Designing a minibinder against glucose-specific phosphotransferase enzyme IIA

The starting design is an 88-residue minibinder that lays its strands and a helix against the glucose-specific phosphotransferase enzyme IIA component from Actinomycetaceae, or possibly one domain of it.

Target sequence: MSLQLLSPIPGTLRNLAELSDPVFAQEIMGPGFAIIPDEVDTLEILAPTAGTLSHQLPHACALTTPDGLNILIHAGIDTVQVKGEGFSALHQLGQQVAAGEPLITWDLRPARQAGYALDVVVIAMQPPQTLCELLTASGSRLDALVPCADVRRAPKSS

Starting design: RRYKVDFDPRKLIDPDVEVEEEVSVIVPDGEDKAAVFLAKRSFKSGELYVIIARLIKEDGEWKIIEAFNLSLPPEDLEYLKERKKELQ

Predicted complex (target, then binder):
Amino acid sequence: MSLQLLSPIPGTLRNLAELSDPVFAQEIMGPGFAIIPDEVDTLEILAPTAGTLSHQLPHACALTTPDGLNILIHAGIDTVQVKGEGFSALHQLGQQVAAGEPLITWDLRPARQAGYALDVVVIAMQPPQTLCELLTASGSRLDALVPCADVRRAPKSS
Amino acid sequence: RRYKVDFDPRKLIDPDVEVEEEVSVIVPDGEDKAAVFLAKRSFKSGELYVIIARLIKEDGEWKIIEAFNLSLPPEDLEYLKERKKELQ
Repeated sequence: MSLQLLSPIPGTLRNLAELSDPVFAQEIMGPGFAIIPDEVDTLEILAPTAGTLSHQLPHACALTTPDGLNILIHAGIDTVQVKGEGFSALHQLGQQVAAGEPLITWDLRPARQAGYALDVVVIAMQPPQTLCELLTASGSRLDALVPCADVRRAPKSS
Repeated sequence: RRYKVDFDPRKLIDPDVEVEEEVSVIVPDGEDKAAVFLAKRSFKSGELYVIIARLIKEDGEWKIIEAFNLSLPPEDLEYLKERKKELQ
């Protein structure tokens, strides 16, 4: 019924509501969290959960879990505009991915030089009955693969 | 501040696909960016597909710059209808 999501990178945990991008901040795509990367030039973005790779862009991908949750991993904000520079995808569509496997390698320098935010955003893209609860305070520094969020469907009551 | 987005969400649908039922929401992000949620039930398969697209306005024309496609259980359409009411 519930799913723990792991931090995909080392960095600082943030609520989606704190992001400047209104689509993420208003949870239009679903609830989730963001991680501000440490001051590094390269990263591996790791799978926050096990699933099947169901979407792949240079800067983003989605995993579909066995329970049918669609987990988006999006590197940076507006980073689609660097047109793939700095990103390398490590899997092909339809591949099964274990939690913690590398998904994308990222040289942050092109996006940083272009002035884009470098947050790695993780979204449970299921519609609004999905809840996401952070397992530690916003602003906490996390190593990669530390459980940081619990995603579940809200019980129907009225 | 609310900006108008002159974009037909049906442009996200393959014109050869017959849709049984659909729901769409357009969310502006300032003057020149927006997001579109489109949910449709395919007549042929009965499956529910959701497309989430980001748009940017260039030279007076809205262009899709990023899109994700999801296949969801048919019962999730009611969630999307409720979401649309909440966003309006």

On the binder's fourth strand, Glu66 hydrogen-bonds to target His59 and His74, and Phe68 sits among target Met29, His55, Leu57, Ala60 and Leu72. Binder Lys33 and Arg54 pair with target Asp78 and Asp21, respectively, while the binder's helix rests around target Pro127. All structures and changes in binding here come from computation, not experiment.

1. Binder Lys33, on the second strand, forms a salt bridge with target Asp78. What does K33R do?

Prediction: The substitution is expected to enhance affinity, and it is carried forward. Arg33 pairs with both Asp21 and Asp78 of the target and lies against Pro22 and Val23. Its broad guanidinium group probably spans the two carboxylates more readily than lysine's single amine.

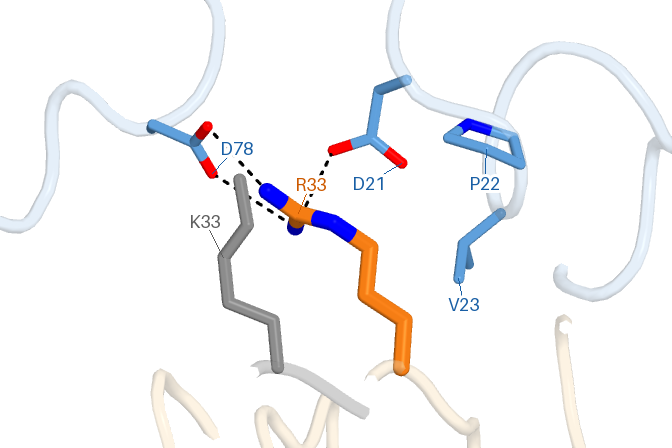
K33R, with the old side chain in gray, the new one in orange and target Asp21, Pro22, Val23 and Asp78 in blue. The close-ups each come from a single predicted structure, whose polar contacts are dashed; the text follows the consensus of the predictions, so the two can differ.

2. On the fourth strand, binder Glu66 hydrogen-bonds to target His59 and His74, while Phe68 contacts target His55, Leu57, Ala60 and Leu72. How does E66D/F68V fare?

Prediction: The pair is expected to reduce affinity and is dropped. Asp66 reaches target His59 and Leu57 but not His74, and Val68 retains only His55. Both side chains may be too short, though their effects cannot be separated.

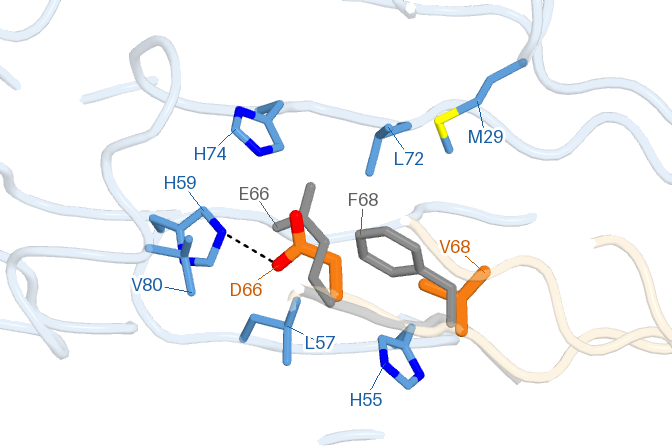
E66D/F68V beside target His55, Leu57, His59, Leu72 and His74.

3. Asp76, in the binder's helix, pairs with target Arg153 and touches Pro127 and Pro128. What follows from D76V?

Prediction: Reduced affinity is expected, so Asp76 stays. Val76 only grazes the two prolines, and the binder shifts on the target. Valine seems to give up the salt bridge without supplying enough packing in return.

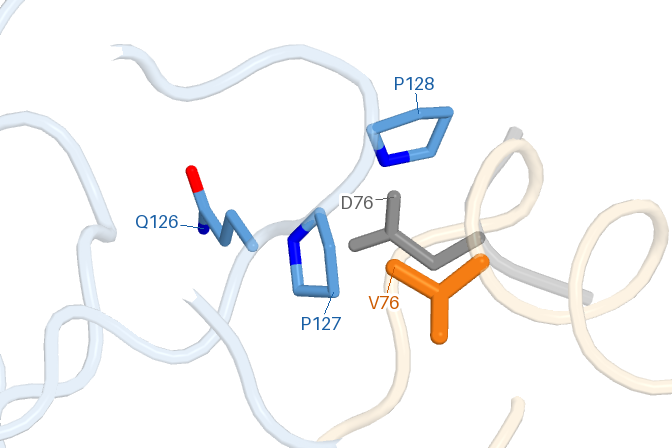
D76V near target Gln126, Pro127 and Pro128, with the old binder laid onto the new pose.

4. Binder Ser71, at the end of the fourth strand, makes only glancing contact with target Asn70. What is the effect of S71P?

Prediction: This substitution is expected to enhance affinity greatly, and it joins K33R in the best design so far. Pro71 rests against target Ser54, and its backbone hydrogen-bonds to target Asn70. The ring plausibly adds packing while holding the backbone in a shape suited to binding.

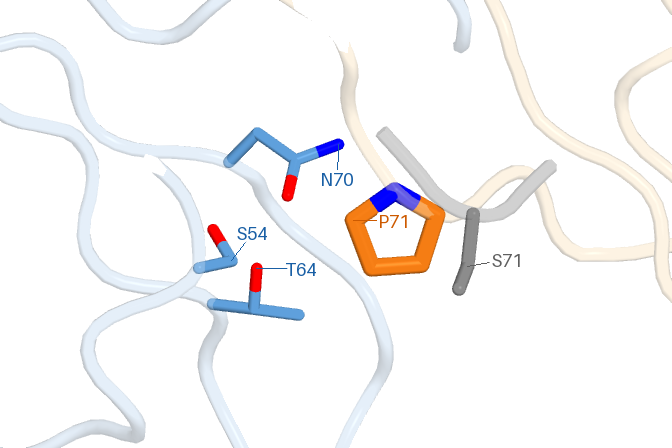
S71P with target Ser54, Thr64 and Asn70.

5. Binder Phe68 lies against target His55, Leu57, Ala60 and Leu72. What happens with F68S?

Prediction: A large reduction in affinity is expected, and Phe68 is retained. Of those four partners, Ser68 touches only His55. A small polar side chain probably leaves this mostly hydrophobic patch poorly covered.

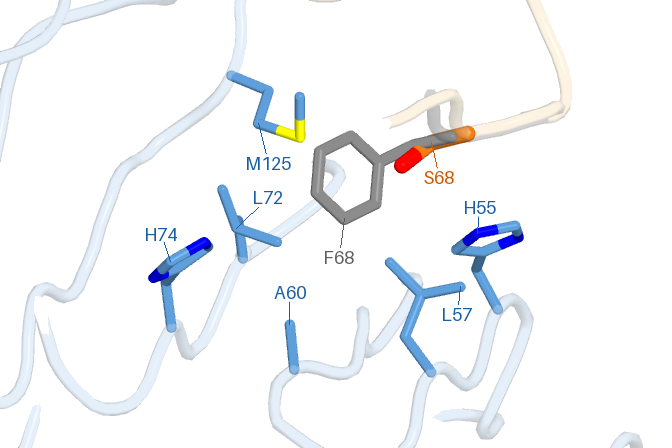
F68S among target His55, Leu57, Ala60 and Leu72.

6. Binder Asn69, on the fourth strand, makes a backbone hydrogen bond to target His55. How does N69K compare with the best design so far?

Prediction: It is expected to reduce affinity sharply and is set aside. The backbone bond survives, while binder Arg54 loses target Phe24 and Asp78 and picks up Val23. The added positive charge may be unwelcome, but the contacts at position 69 do not explain so large a loss.

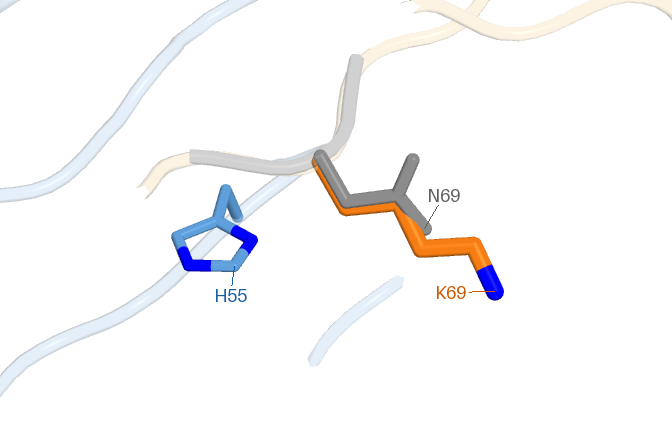
N69K next to target His55.

7. Binder Asp29, in a loop, touches target Pro22, Val23 and Ile28 and hydrogen-bonds to Gln26 and the Val23 backbone. Binder Ile65, on the fourth strand, just brushes target Val80. What does D29G/I65L do?

Prediction: Together they are expected to enhance affinity, and both are carried forward. Gly29 bonds to target Gln26 through its backbone, Leu65 settles against target Val80 and Gln81, and binder Arg33 regains a salt bridge to target Asp78. Removing a negative charge near target Asp21 may help, as may leucine's fit, but neither substitution is tested alone.

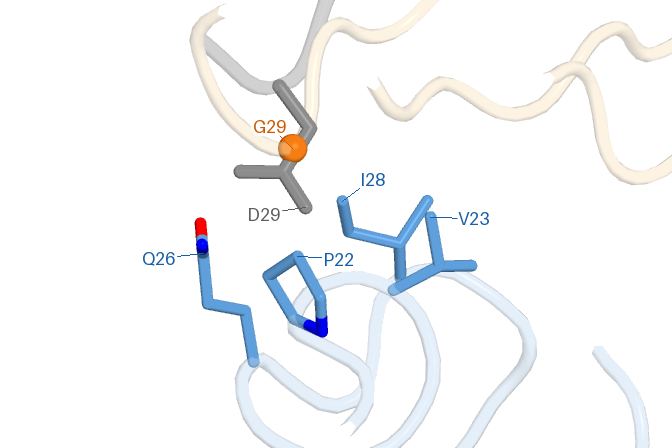
D29G beside target Pro22, Val23, Gln26 and Ile28.

8. Binder Phe37, on the second strand, contacts target Ile28, while binder Asp76 touches target Pro128 and pairs with Arg153. What comes of F37Q/D76F?

Prediction: Affinity is expected to stay about the same, and the pair is not adopted. Gln37 hydrogen-bonds to the backbone of target Gln126, and Phe76 covers target Gly68, Pro127, Pro128 and Arg153. The ring may offset the lost salt bridge where valine could not, although Gln37 could also contribute.

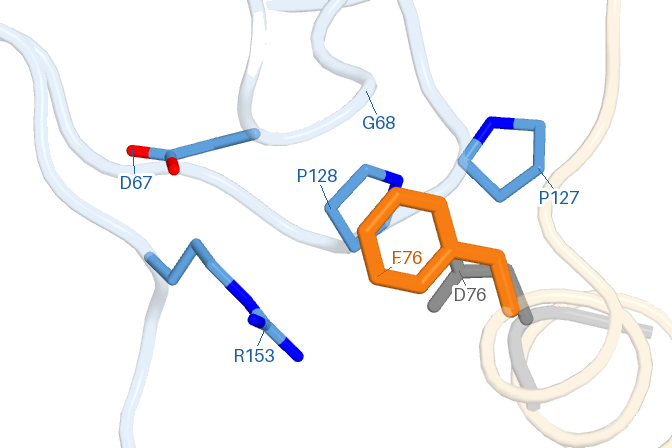
D76F among target Gly68, Pro127, Pro128 and Arg153.

9. Binder Phe68 now touches target Met29 as well as His55, Leu57, Ala60 and Leu72. How does F68L fare?

Prediction: Little change in affinity is expected, so Phe68 remains. Leu68 keeps only target His55 and Leu72. Set beside the serine result, this suggests that hydrophobic bulk matters more here than an aromatic ring.

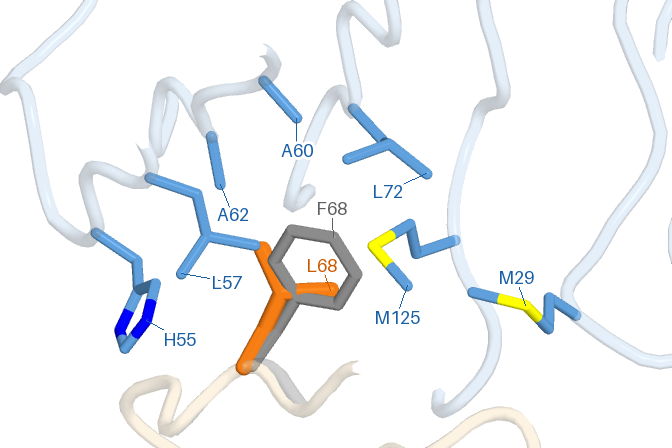
F68L with target Met29, His55, Leu57, Ala60 and Leu72.

10. Binder Leu70, on the fourth strand, leans on target Asn70. What is the effect of L70F?

Prediction: The design is expected to bind about as well, and Leu70 stays. Phe70 adds contact with target Ala62, but binder Phe68 loses target Met29 and Ala60, and binder Ala67 loses its backbone bond to target His55. The gains and losses may cancel.

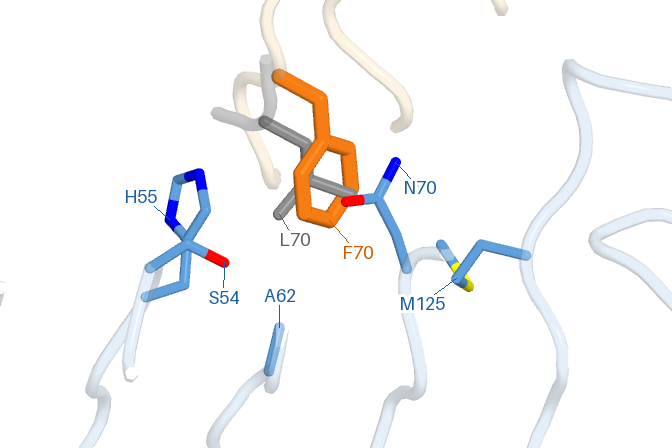
L70F near target His55, Ala62 and Asn70.

11. Arg83, in the binder's helix, hydrogen-bonds to the backbone of target Ile28. What happens with R83H?

Prediction: Expected affinity is essentially unchanged, and the substitution is not kept. His83 has no consistent partner on the target, while binder Phe37 and Tyr79 gain contacts along target Gln126 to Pro128. Either the arginine's bond is worth little or these contacts compensate.

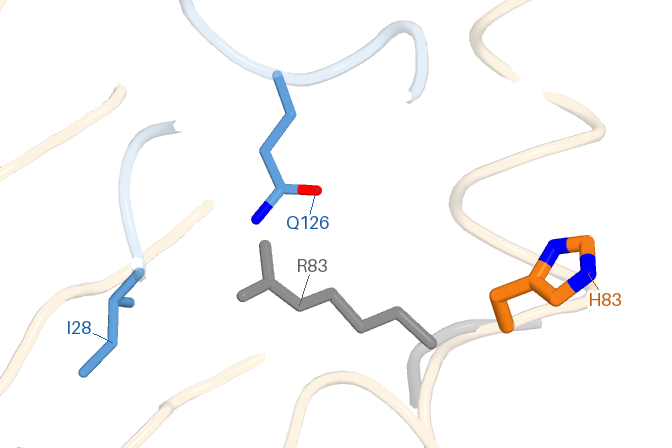
R83H with target Ile28 and Gln126.

12. Binder Tyr79, also in the helix, hydrogen-bonds to target Gln126 and lies along Gln126, Pro127 and Gln129. What does Y79F do?

Prediction: It is expected to leave affinity much as it is, so Tyr79 remains. Phe79 keeps the same packing without the hydrogen bond, which suggests that the hydroxyl adds little.

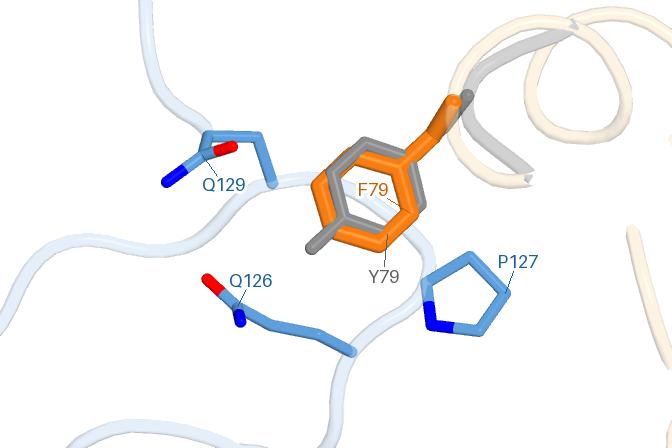
Y79F beside target Gln126, Pro127 and Gln129.

13. Binder Gly29 makes a backbone hydrogen bond to target Gln26. How does G29A compare?

Prediction: Similar affinity is expected, and Gly29 is retained. Ala29 trades that bond for contact with target Pro22 and Val23. The loop apparently does not depend on glycine's special flexibility.

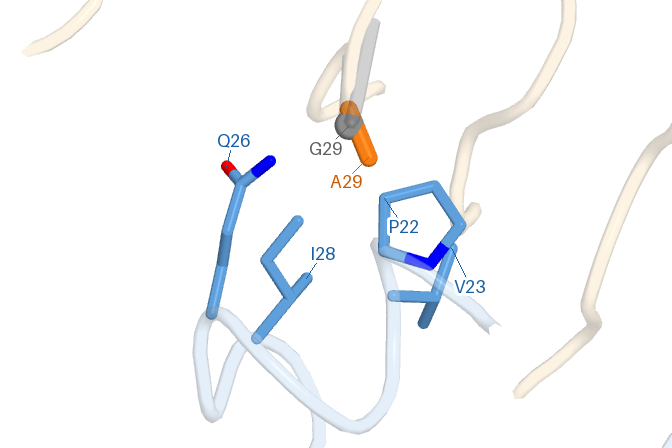
G29A near target Pro22, Val23, Gln26 and Ile28.

14. Glu75, early in the binder's helix, scarcely reaches target Lys156. What follows from E75P?

Prediction: No appreciable change in affinity is expected, so Glu75 stays. Pro75 likewise only skims Lys156. Proline is often tolerated in the first turn of a helix, which may apply here.

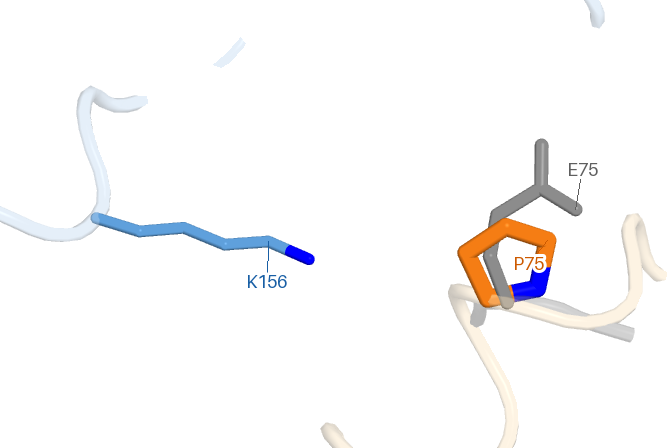
E75P with target Lys156.

15. Binder Phe37 touches target Ile28, and binder Phe68 covers the patch around target Leu57 and Leu72. What is the effect of F37W/F68Y?

Prediction: The pair is expected to be roughly neutral for affinity and is not adopted. Trp37 adds target Met29 and a hydrogen bond to the Gln126 backbone, while Tyr68 keeps the old ring's partners except Met29. Binder Val50, Ile52 and Leu65 lose contacts, perhaps offsetting the gains.

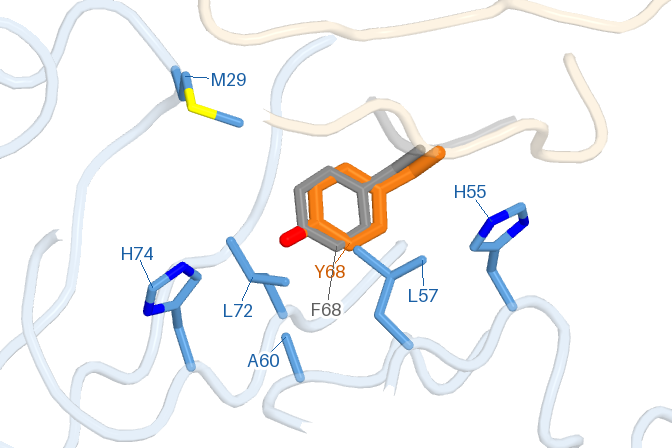
F68Y among target Met29, His55, Leu57, Ala60 and Leu72.

16. Binder Ala35, on the second strand, lightly touches target Val23, Ile28 and Met29, and binder Glu66 hydrogen-bonds to target His59 and His74. What comes of A35S/E66R?

Prediction: This design is expected to reduce affinity greatly and is discarded. Its placement on the target is too uncertain for contacts to be assigned. A long, positive arginine probably suits the histidines poorly, but a cost from Ser35 cannot be excluded.

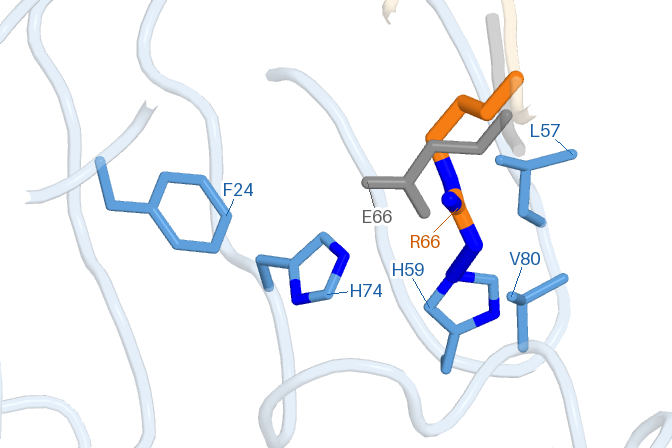
E66R with target Phe24, Leu57, His59, His74 and Val80.

17. Binder Glu75 has only marginal contact with target Lys156. How does E75D fare?

Prediction: Affinity is expected to hold steady, and Glu75 again stays. Asp75 makes similarly faint contact. Together with the proline result, this suggests that the position contributes little to the interface.

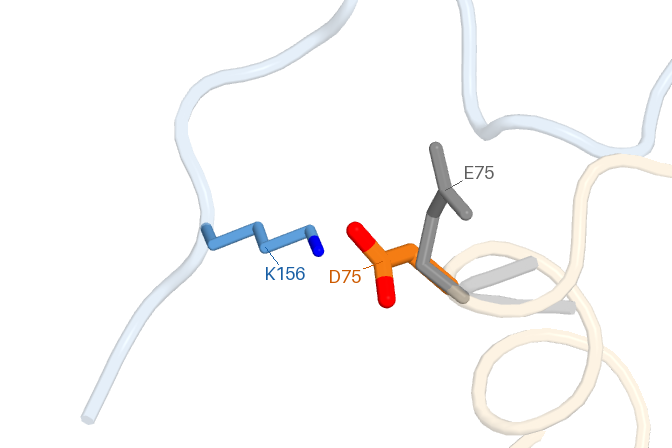
E75D near target Lys156.

18. Binder Ala67, on the fourth strand, hydrogen-bonds through its backbone to target His55. What does A67S do?

Prediction: The expected effect on affinity is negligible, and Ala67 is kept. Ser67 preserves the bond, presumably because a main-chain interaction can accommodate either small side chain.

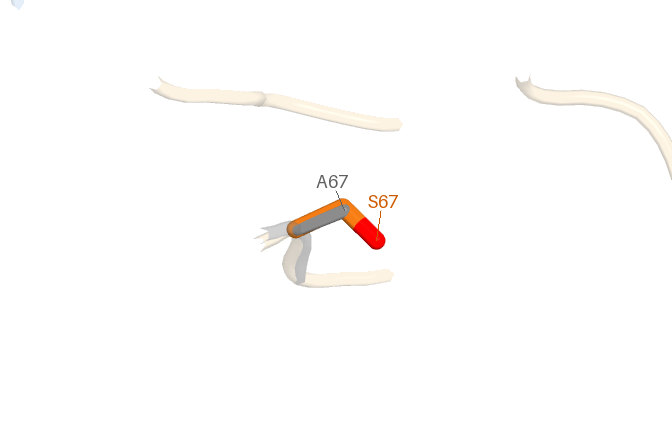
A67S, with no target residue close enough to be drawn.

The best design overall is design 7, which carries D29G/K33R/I65L/S71P. It is expected to bind far more tightly than the starting design, and its interface is modelled with confidence.

Final design: RRYKVDFDPRKLIDPDVEVEEEVSVIVPGGEDRAAVFLAKRSFKSGELYVIIARLIKEDGEWKILEAFNLPLPPEDLEYLKERKKELQ

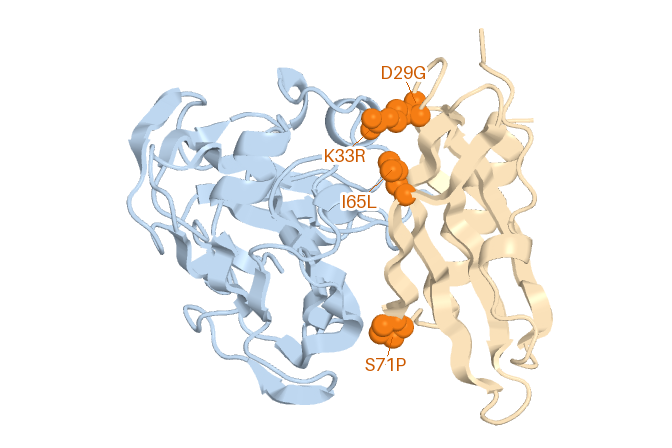
The final complex, with the target in pale blue, the binder in pale orange and the side chains that differ from the start as orange spheres.

Against this target, the predictions favor a binder anchored by its fourth strand. That means glutamate at position 66 facing target His59 and His74, backbone bonds to target His55, and proline at 71 beside target Thr64 and Asn70. Position 68 needs hydrophobic bulk over target Leu57 and Leu72, with phenylalanine and leucine serving about equally.

Around that strand, they favor arginine at 33, sharing target Asp21 and Asp78 with binder Arg54, and a small uncharged residue at 29 combined with leucine at 65. The helix covers target Pro127, with aspartate at 76 pairing with target Arg153. Binder positions 67, 70, 75, 79 and 83 tolerate the substitutions tried without clear gain.

The changes to avoid, by these predictions, are serine at 68, lysine at 69 and valine at 76. Shortening Glu66 or reversing its charge also looks risky, although each is seen only alongside another substitution.